The chemical problem at this site was to cover a mixed surface with one small fold: exposed hydrophobic side chains on the target's helices and strands lay among charged and polar groups that would need partners if buried. The target was a GNAT family N-acetyltransferase from the Terrabacteria group, possibly a single domain of it, and the binder was a 64-residue minibinder.

Target sequence: MKLEEIRERTPALLAKLVEVWEASVKATHHFLTEGERERIKTYVPLALQQVERLLAAWETPGKPLGFLGVSGDCLEMLFLSPQARCKGLGQRMLQRAIDEYGVTRLTVNQQNPQAVGFYRHMGFQITGSSPTDEQGGPYPLYAMSLPQGAPSPEGTSEKN

Starting binder: MLSDRERMEKFRRFNRELIEYYEERGQTRLAASSRRIYERVKSIDELRERYADFKREYRGFLLQ

Backbone model:
């Protein structure tokens, strides 16, 4: 297993990451209809093209287990294939994004409590909430942020 | 650092190749949907707006 920042984003690579996205959301976002998931799927390549930094995890060359995207200080995307979940891979990827890409904030669905728990475990705190998404849809959101000076749950405090 | 023209050319070339990739693999519906969406983008400002709109609408579905 290897973590690699993607330097050249080819159509073949991004199509494989879309498949990881699709498998992941089928397993974790059961509140989406098939129609909505298919509509979002058409736009996922745009997000993968436009994000500033794209990190992939490989089982073997050409076989992605997960990916993460960062723009500015914001975690824009994080998805793992279902078979790669709960094995510490997400923590390793996000910790690298925090340490090397300067991630400090994200937005996540309240209806995805396992993701919220994972980000809290990584040291993020809820700093805002909305009863609807930005379009007024029925998808409540949390804004979550790392506290200043606390980059991880195991980080060393400078005070005390 | 890419100019807006260079960014638009890169966007168009990438998405033409993506659509061809889908067609070669028999994913004709996905290819048609991608063509409908991506070939209508005329400028880098429009691309930025479409990406921002997509993010606002689907922000929570870009993280598991």
């Amino acid at each position: 297993m290897k973590l690699e920042e993607i330097r050249e984003r080819t159509p073949a690579l991004l199509a494989k990451l879309v498949e990881v996205w699709e498998a992941s959301v089928k397993a974790t976002h059961h509140f989406l209809t098939e129609g909505e998931r298919e509509r979002i799927k058409t736009y996922v390549p745009l997000a993968l093209q436009q994000v500033e930094r794209l990190l992939a995890a490989w089982e073997t060359p050409g076989k992605p287990l997960g990916f993460l995207g960062v723009s500015g200080d914001c975690l824009e995307m994080l998805f793992l294939s279902p078979q790669a979940r709960c094995k510490g891979l997400g923590q390793r990827m996000l910790q690298r994004a925090i340490d090397e890409y300067g991630v400090t904030r994200l937005t996540v669905n309240q209806q995805n409590p396992q993701a919220v728990g994972f980000y809290r475990h990584m040291g993020f705190q809820i700093t805002g909430s909305s009863p609807t998404d930005e379009q007024g849809g029925p998808y409540p959101l949390y804004a979550m942020s790392l506290p200043q000076g606390a980059p991880s749950p195991e980080g060393t405090s400078e005070k005390n | 650092m890419l100019s807006d023209r260079e960014r638009m050319e890169k966007f168009r070339r990438f998405n033409r190749e993506l659509i061809e990739y889908y067609e070669e693999r028999g994913q004709t519906r996905l290819a048609a949907s991608s063509r409908r969406i991506y070939e209508r983008v005329k400028s880098i400002d429009e691309l930025r707006e479409r990406y921002a709109d997509f993010k606002r609408e689907y922000r929570g579905f870009l993280l598991q």

Every structure and outcome here came from computation, and none from an assay. The binder laid three helices against the target and extended a C-terminal tail toward its strands. Each mutant was compared with the parent sequence, meaning the best design up to that point, and all swaps were in the binder.

L63->F gave a poorer predicted binder. In the tail, leucine had nestled against the target's L75, M77, L78 and L106, with a backbone hydrogen bond to H29. Phenylalanine reached only the target's E76 and M77, and both neighboring tail residues lost hydrogen bonds, suggesting that the rigid ring fitted this spot less well.

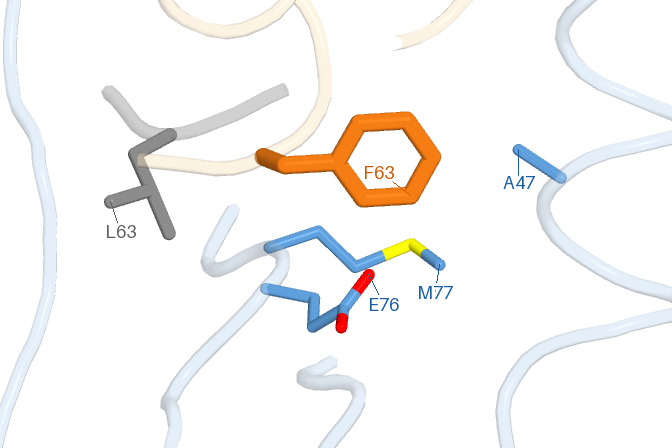
L63->F near target A47, E76 and M77, with the old binder laid onto the new pose; in close-ups the old side chain is gray, the new one orange and target residues blue. The close-ups each come from a single predicted structure, whose polar contacts are dashed; the description keeps to bonds found in a majority of the models.

With I37->Q, in helix 2, the modelled interaction got weaker. Isoleucine had rested on the target's T42 and Y43, whereas glutamine kept only Y43, and the binder's N15 and Y38 each lost a hydrogen bond. A flexible amide was probably a poor substitute for compact hydrocarbon here.

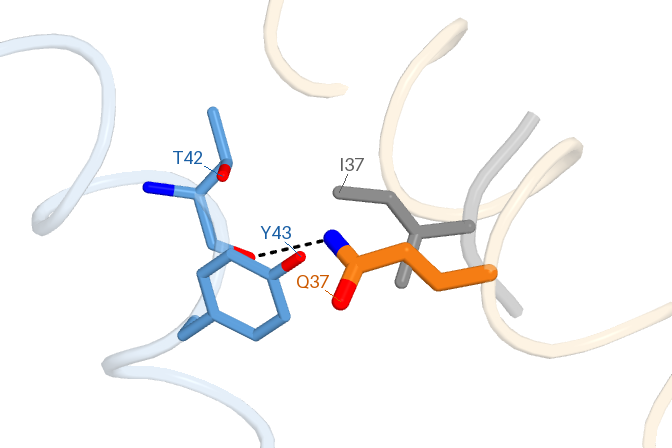
I37->Q with target T42 and Y43.

R29->I left predicted binding essentially unchanged. This helix 2 arginine had formed a salt bridge with the target's E38, and isoleucine found no lasting partner. The ion pair apparently contributed little, as is common where water competes for both charges.

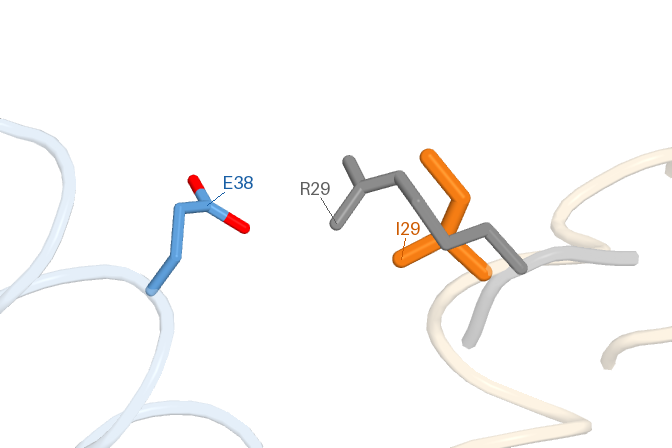
R29->I with target E38.

Together, L18->R, G60->Y and Q64->E produced a large predicted loss. Arginine kept helix 1's contacts with the target's P11 and P45, and tyrosine, like glycine before it, only grazed the surface. The terminal glutamate gave up glutamine's hydrogen bonds to the target's S24, L78 and L80, and the binder shifted its pose. No single swap could be blamed.

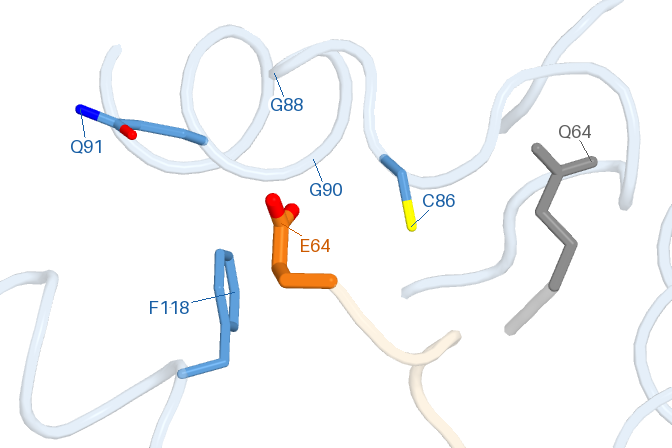
Q64->E near target C86, G88, G90, Q91 and F118, with the old binder laid onto the new pose.

The mutant carrying Y21->S, R59->H and Q64->R was predicted to bind about as well as the parent sequence. Serine largely withdrew helix 1 from the target's A12 and A15, histidine kept T107 but lost the salt bridge to E134, and the terminal arginine moved to F118. The binder's L18 gained packing, which may have compensated, but Q64's hydrogen bonds were evidently not indispensable.

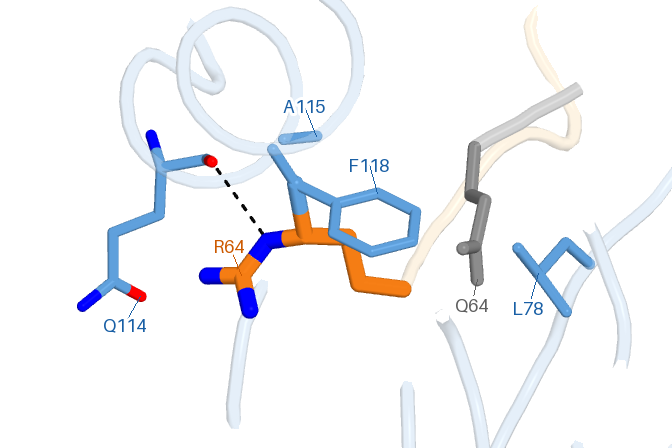
Q64->R near target L78, Q114, A115 and F118, with the old binder laid onto the new pose.

L62->Q was predicted to impair binding. The leucine's main chain had paired with that of the target's L78, while glutamine lay against E76 and hydrogen-bonded to the backbone of T107. Back in helix 2, the binder's Y38 lost its hold on target T42 and L46, so the polar side chain may have drawn the tail into a position that cost contacts elsewhere.

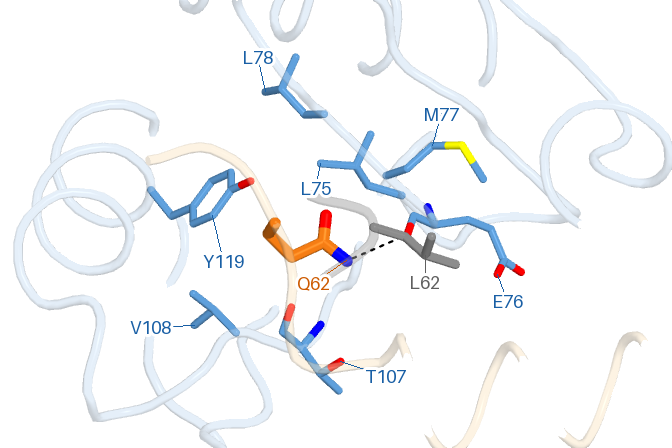
L62->Q near target E76, L78 and T107, with the old binder laid onto the new pose.

Combining F11->W, Y21->D and F61->Y made a much poorer predicted binder. Tryptophan added a hydrogen bond to the target's Q49, but aspartate surrendered tyrosine's packing on A12 and A15. The new Y61 stayed among the target's F31, L32, I40 and Y139 while losing H29 and a backbone bond to W21. Putting polar groups against nonpolar surface may have been costly, though the swaps were not separated.

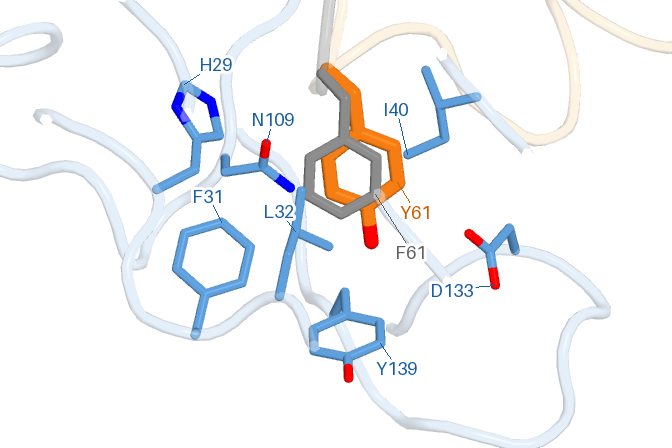
F61->Y with target H29, F31, L32, I40 and Y139.

F14->V, E57->L and F61->V together brought neither a predicted gain nor a loss. Both valines shed most of the aromatic packing, leaving binder position 14 on the target's Q49 and position 61 on H29, while L57 traded Q135 for I40. The pose shifted and the binder's F11, Y21 and Y22 found new contacts, so this did not show that the rings were idle in the original pose.

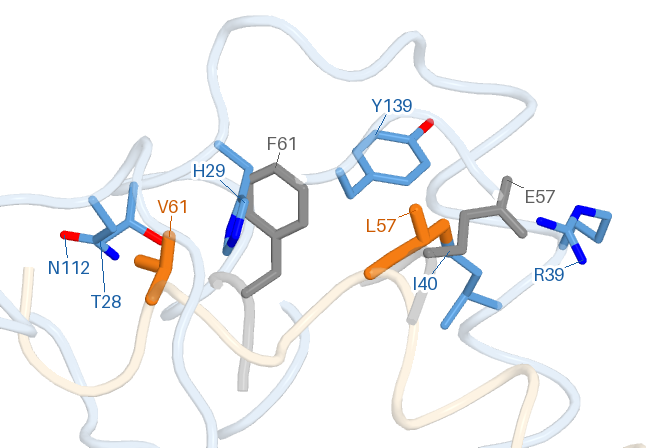
F61->V and E57->L near target H29, I40 and Y139, with the old binder laid onto the new pose.

The modelled interaction weakened with L30->H. In helix 2, leucine had only brushed the target's K41 and T42, whereas histidine lay against K41 and hydrogen-bonded to it. The binder's Y38, however, lost its bond to T42 and its packing on L46, and the new polar contact seemingly did not repay that.

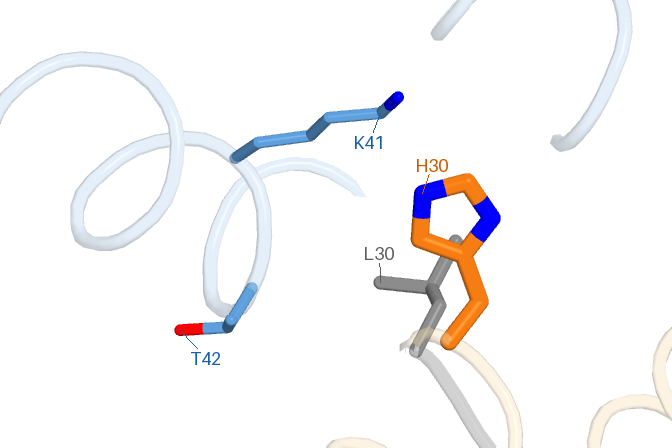
L30->H with target K41 and T42.

S33->Q, I37->L and F61->L, made together, had no appreciable effect on predicted binding. The helix 2 pair still covered the target's T42 and Y43, and L61 reproduced phenylalanine's contacts with W21, H29, F31, L32, I40 and Y139. In this background, an aliphatic side chain could apparently do the ring's job.

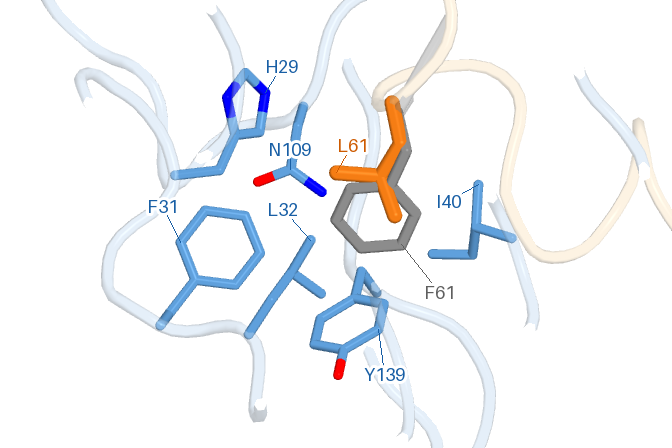
F61->L with target H29, F31, L32, I40 and Y139.

A predicted loss followed R50->Y, R56->F and F61->I. The new aromatics in helix 3 added contacts, the tyrosine with the target's Y43 and L46 and the phenylalanine with Q135. Isoleucine lost the target's F31 and switched its backbone bond from W21 to N109, while the binder's I37 and Y38 let go of T42. Those losses may have outweighed the additions.

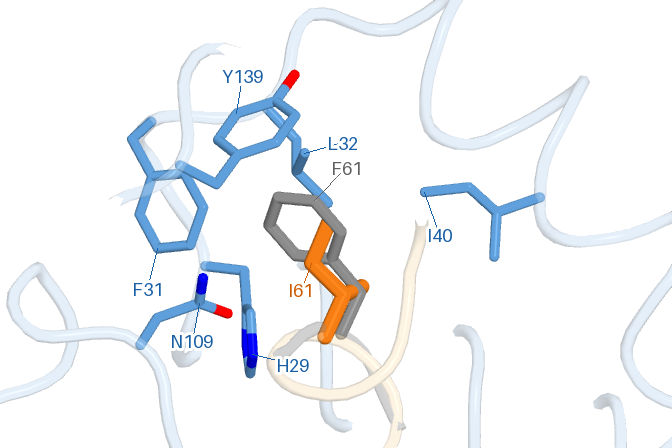
F61->I with target H29, F31, L32, I40, N109 and Y139.

L63->A yielded a poorer predicted binder. The methyl group touched the target's Y119 but none of leucine's former partners, and the binder's Y38, Y51 and R56 each lost a contact. Taken with the phenylalanine result, this suggested that both size and shape mattered at this tail position.

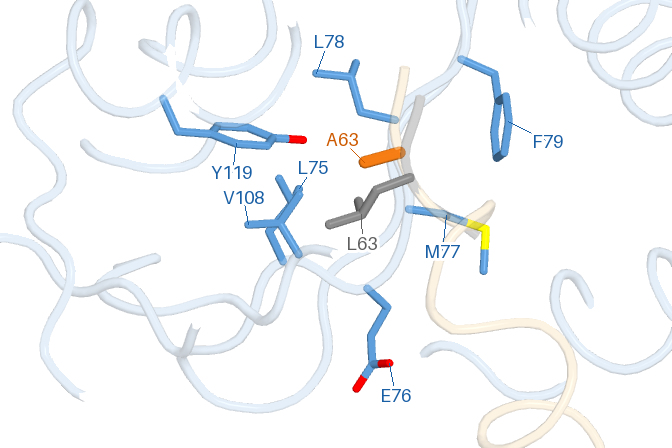
L63->A with target L75, M77, L78 and Y119.

R50->Q, R59->K and L63->E were jointly predicted to impair binding. Glutamine reached the target's L46, and lysine exchanged the salt bridge with E134 for one with E76. Glutamate abandoned the hydrophobic strand residues for the target's T28 and R85, and helix 2 lost contacts with T42. New ion pairs did not appear to make up for leucine's packing.

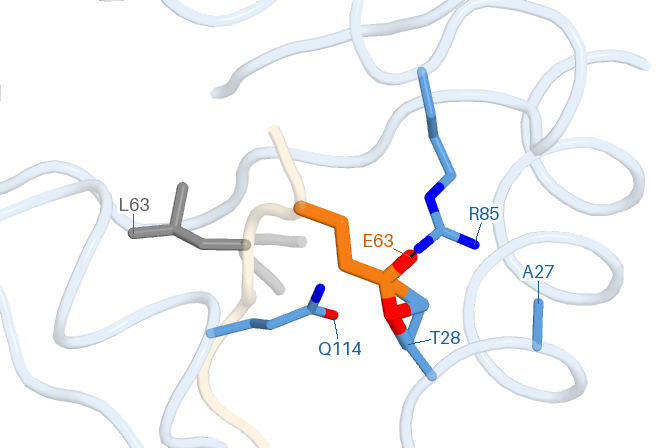
L63->E near target T28 and R85, with the old binder laid onto the new pose.

With E17->M, L63->Q and Q64->E, the modelled interaction became weaker. Methionine made firmer contact with the target's P11 than glutamate had, but Q63 only skimmed the surface and E64 exchanged the terminal hydrogen bonds for contact with F118. The binder's Y38 also came loose. This fitted a preference for leucine at 63 without isolating it.

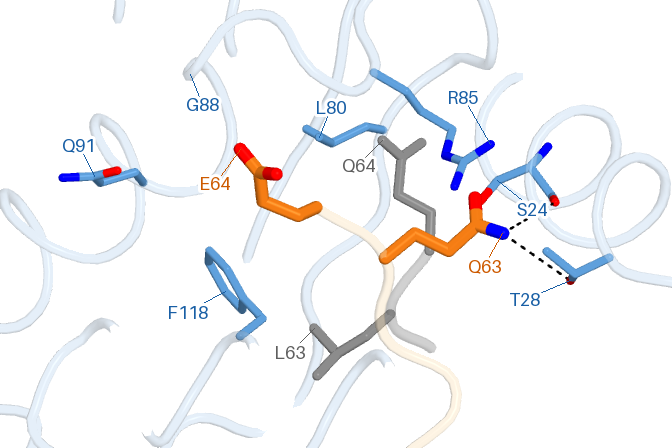
Q64->E and L63->Q near target T28, L80, R85 and F118, with the old binder laid onto the new pose.

Y21->R, F61->H and L62->A added up to a predicted loss. Arginine lay on the target's P11 and A12 instead of A12 and A15. Histidine bonded through its backbone to the target's H29 and N109 but kept only Y139 of the old packing, and alanine touched F79 without the main-chain bond to L78. A less hydrophobic tail was one plausible cause.

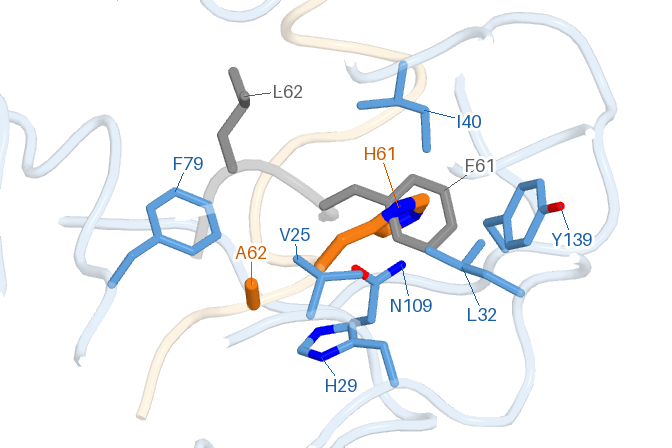
F61->H and L62->A with target H29, F79, N109 and Y139.

R5->K made no real difference to the prediction. Neither side chain held a contact with the target from this end of helix 1, and the positive charge was conserved.

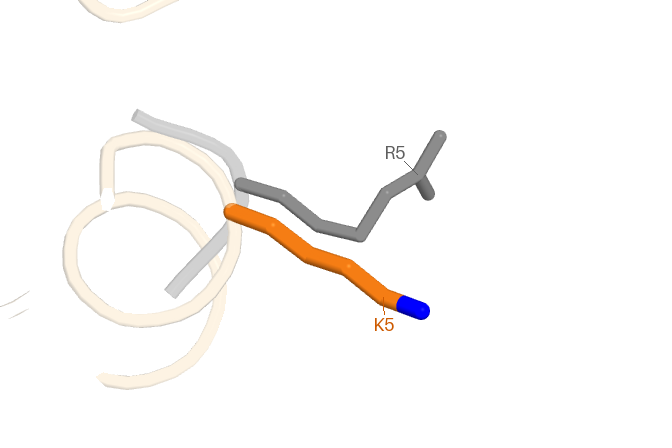
R5->K, with no target residue close enough to draw.

F11->S was a predicted loss. This helix 1 phenylalanine had been only lightly in touch with the target's L46, Q49 and Q50, and serine merely approached Q49. The binder's Y38 lost its bond to T42. Such faint direct contacts explained little, although the ring may have helped hold the binder's helices in place.

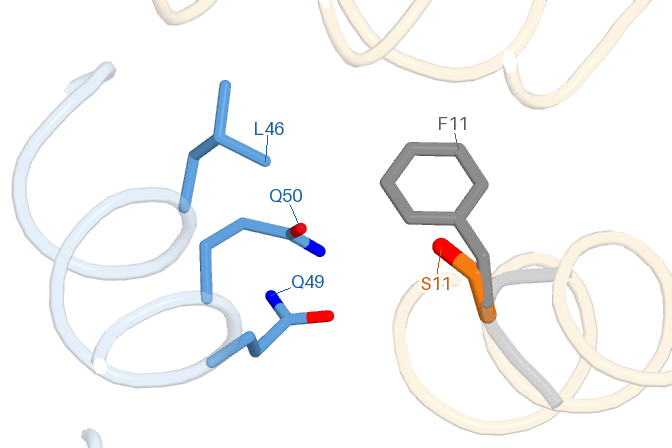
F11->S with target L46, Q49 and Q50.

V41->I made a better predicted binder and became the parent sequence. Neither residue, in the loop after helix 2, made lasting contact with the target, and the only addition was the binder's E17 against target P11, which had also appeared in neutral and poorer mutants. The contacts did not explain the gain; better packing within the binder was one possibility.

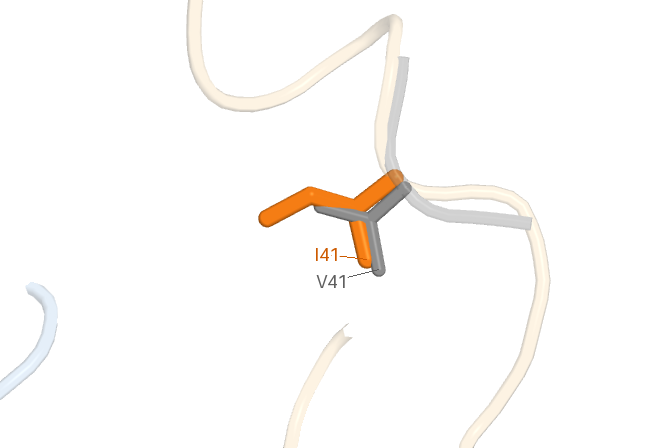
V41->I, with no target residue close enough to draw.

On that background, I37->V, R59->P and G60->P strengthened the modelled interaction and were all kept. Valine preserved packing on the target's T42 and Y43, and the binder's S33 gained a hydrogen bond to T42. P59 gave up the target's T107 and the E134 salt bridge to lie on L141, while P60 took over T107, which glycine had not engaged. Prolines restrict the backbone and may have preorganized the tail, but the credit belonged to the three swaps jointly.

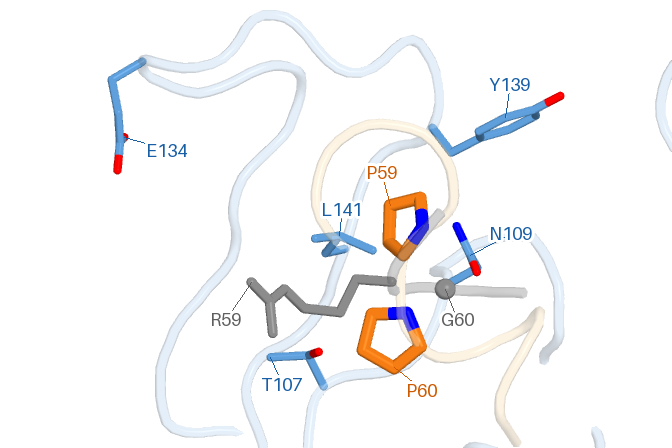
G60->P and R59->P with target T107, N109, E134, Y139 and L141.

That mutant was the best of the run, carrying V41->I, I37->V, R59->P and G60->P. It was a far better predicted binder than the starting design, with a confidently modelled interface.

Final binder: MLSDRERMEKFRRFNRELIEYYEERGQTRLAASSRRVYERIKSIDELRERYADFKREYPPFLLQ

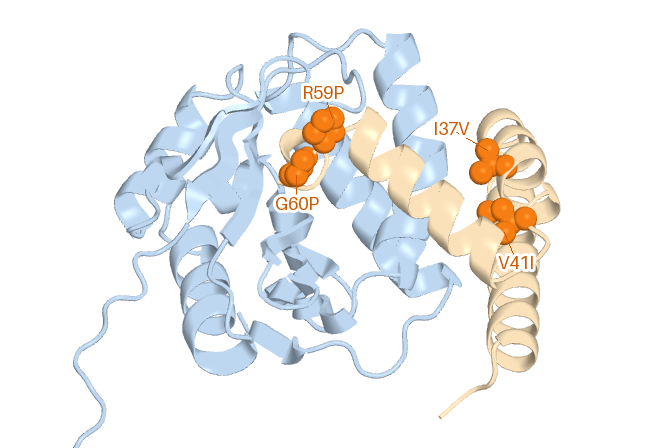
The final complex, with the target pale blue, the binder pale orange and side chains that differ from the start as orange spheres.

The predictions favored nonpolar coverage of the target's helices. In the final model, the binder's F11, F14, L18 and Y21 covered the target's P11 and Q49 regions, while Y51 and F54 lay over I40, Y43, L46 and A47, though most of these were never varied alone. Binder position 37 suited an aliphatic side chain against target T42 and Y43. Beside it, Y38 offered its hydroxyl to the target backbone, a contact often disturbed in poorer mutants, though also in some neutral ones. Away from the interface, isoleucine was preferred to valine at binder position 41.

In the tail, the predictions favored the proline pair, tested only alongside V37, over the target's L141 and T107, then phenylalanine or leucine at 61 near target F31 and Y139, and leucines at 62 and 63, which ended up against target I40 and M77. The swaps to avoid were polar residues at binder positions 37 and 62, histidine at 30, serine at 11, and any tested replacement for L63. Glutamate at 64 was suspect, but appeared only in combinations. Added hydrogen bonds and salt bridges were not enough to improve predicted binding when nonpolar packing was lost.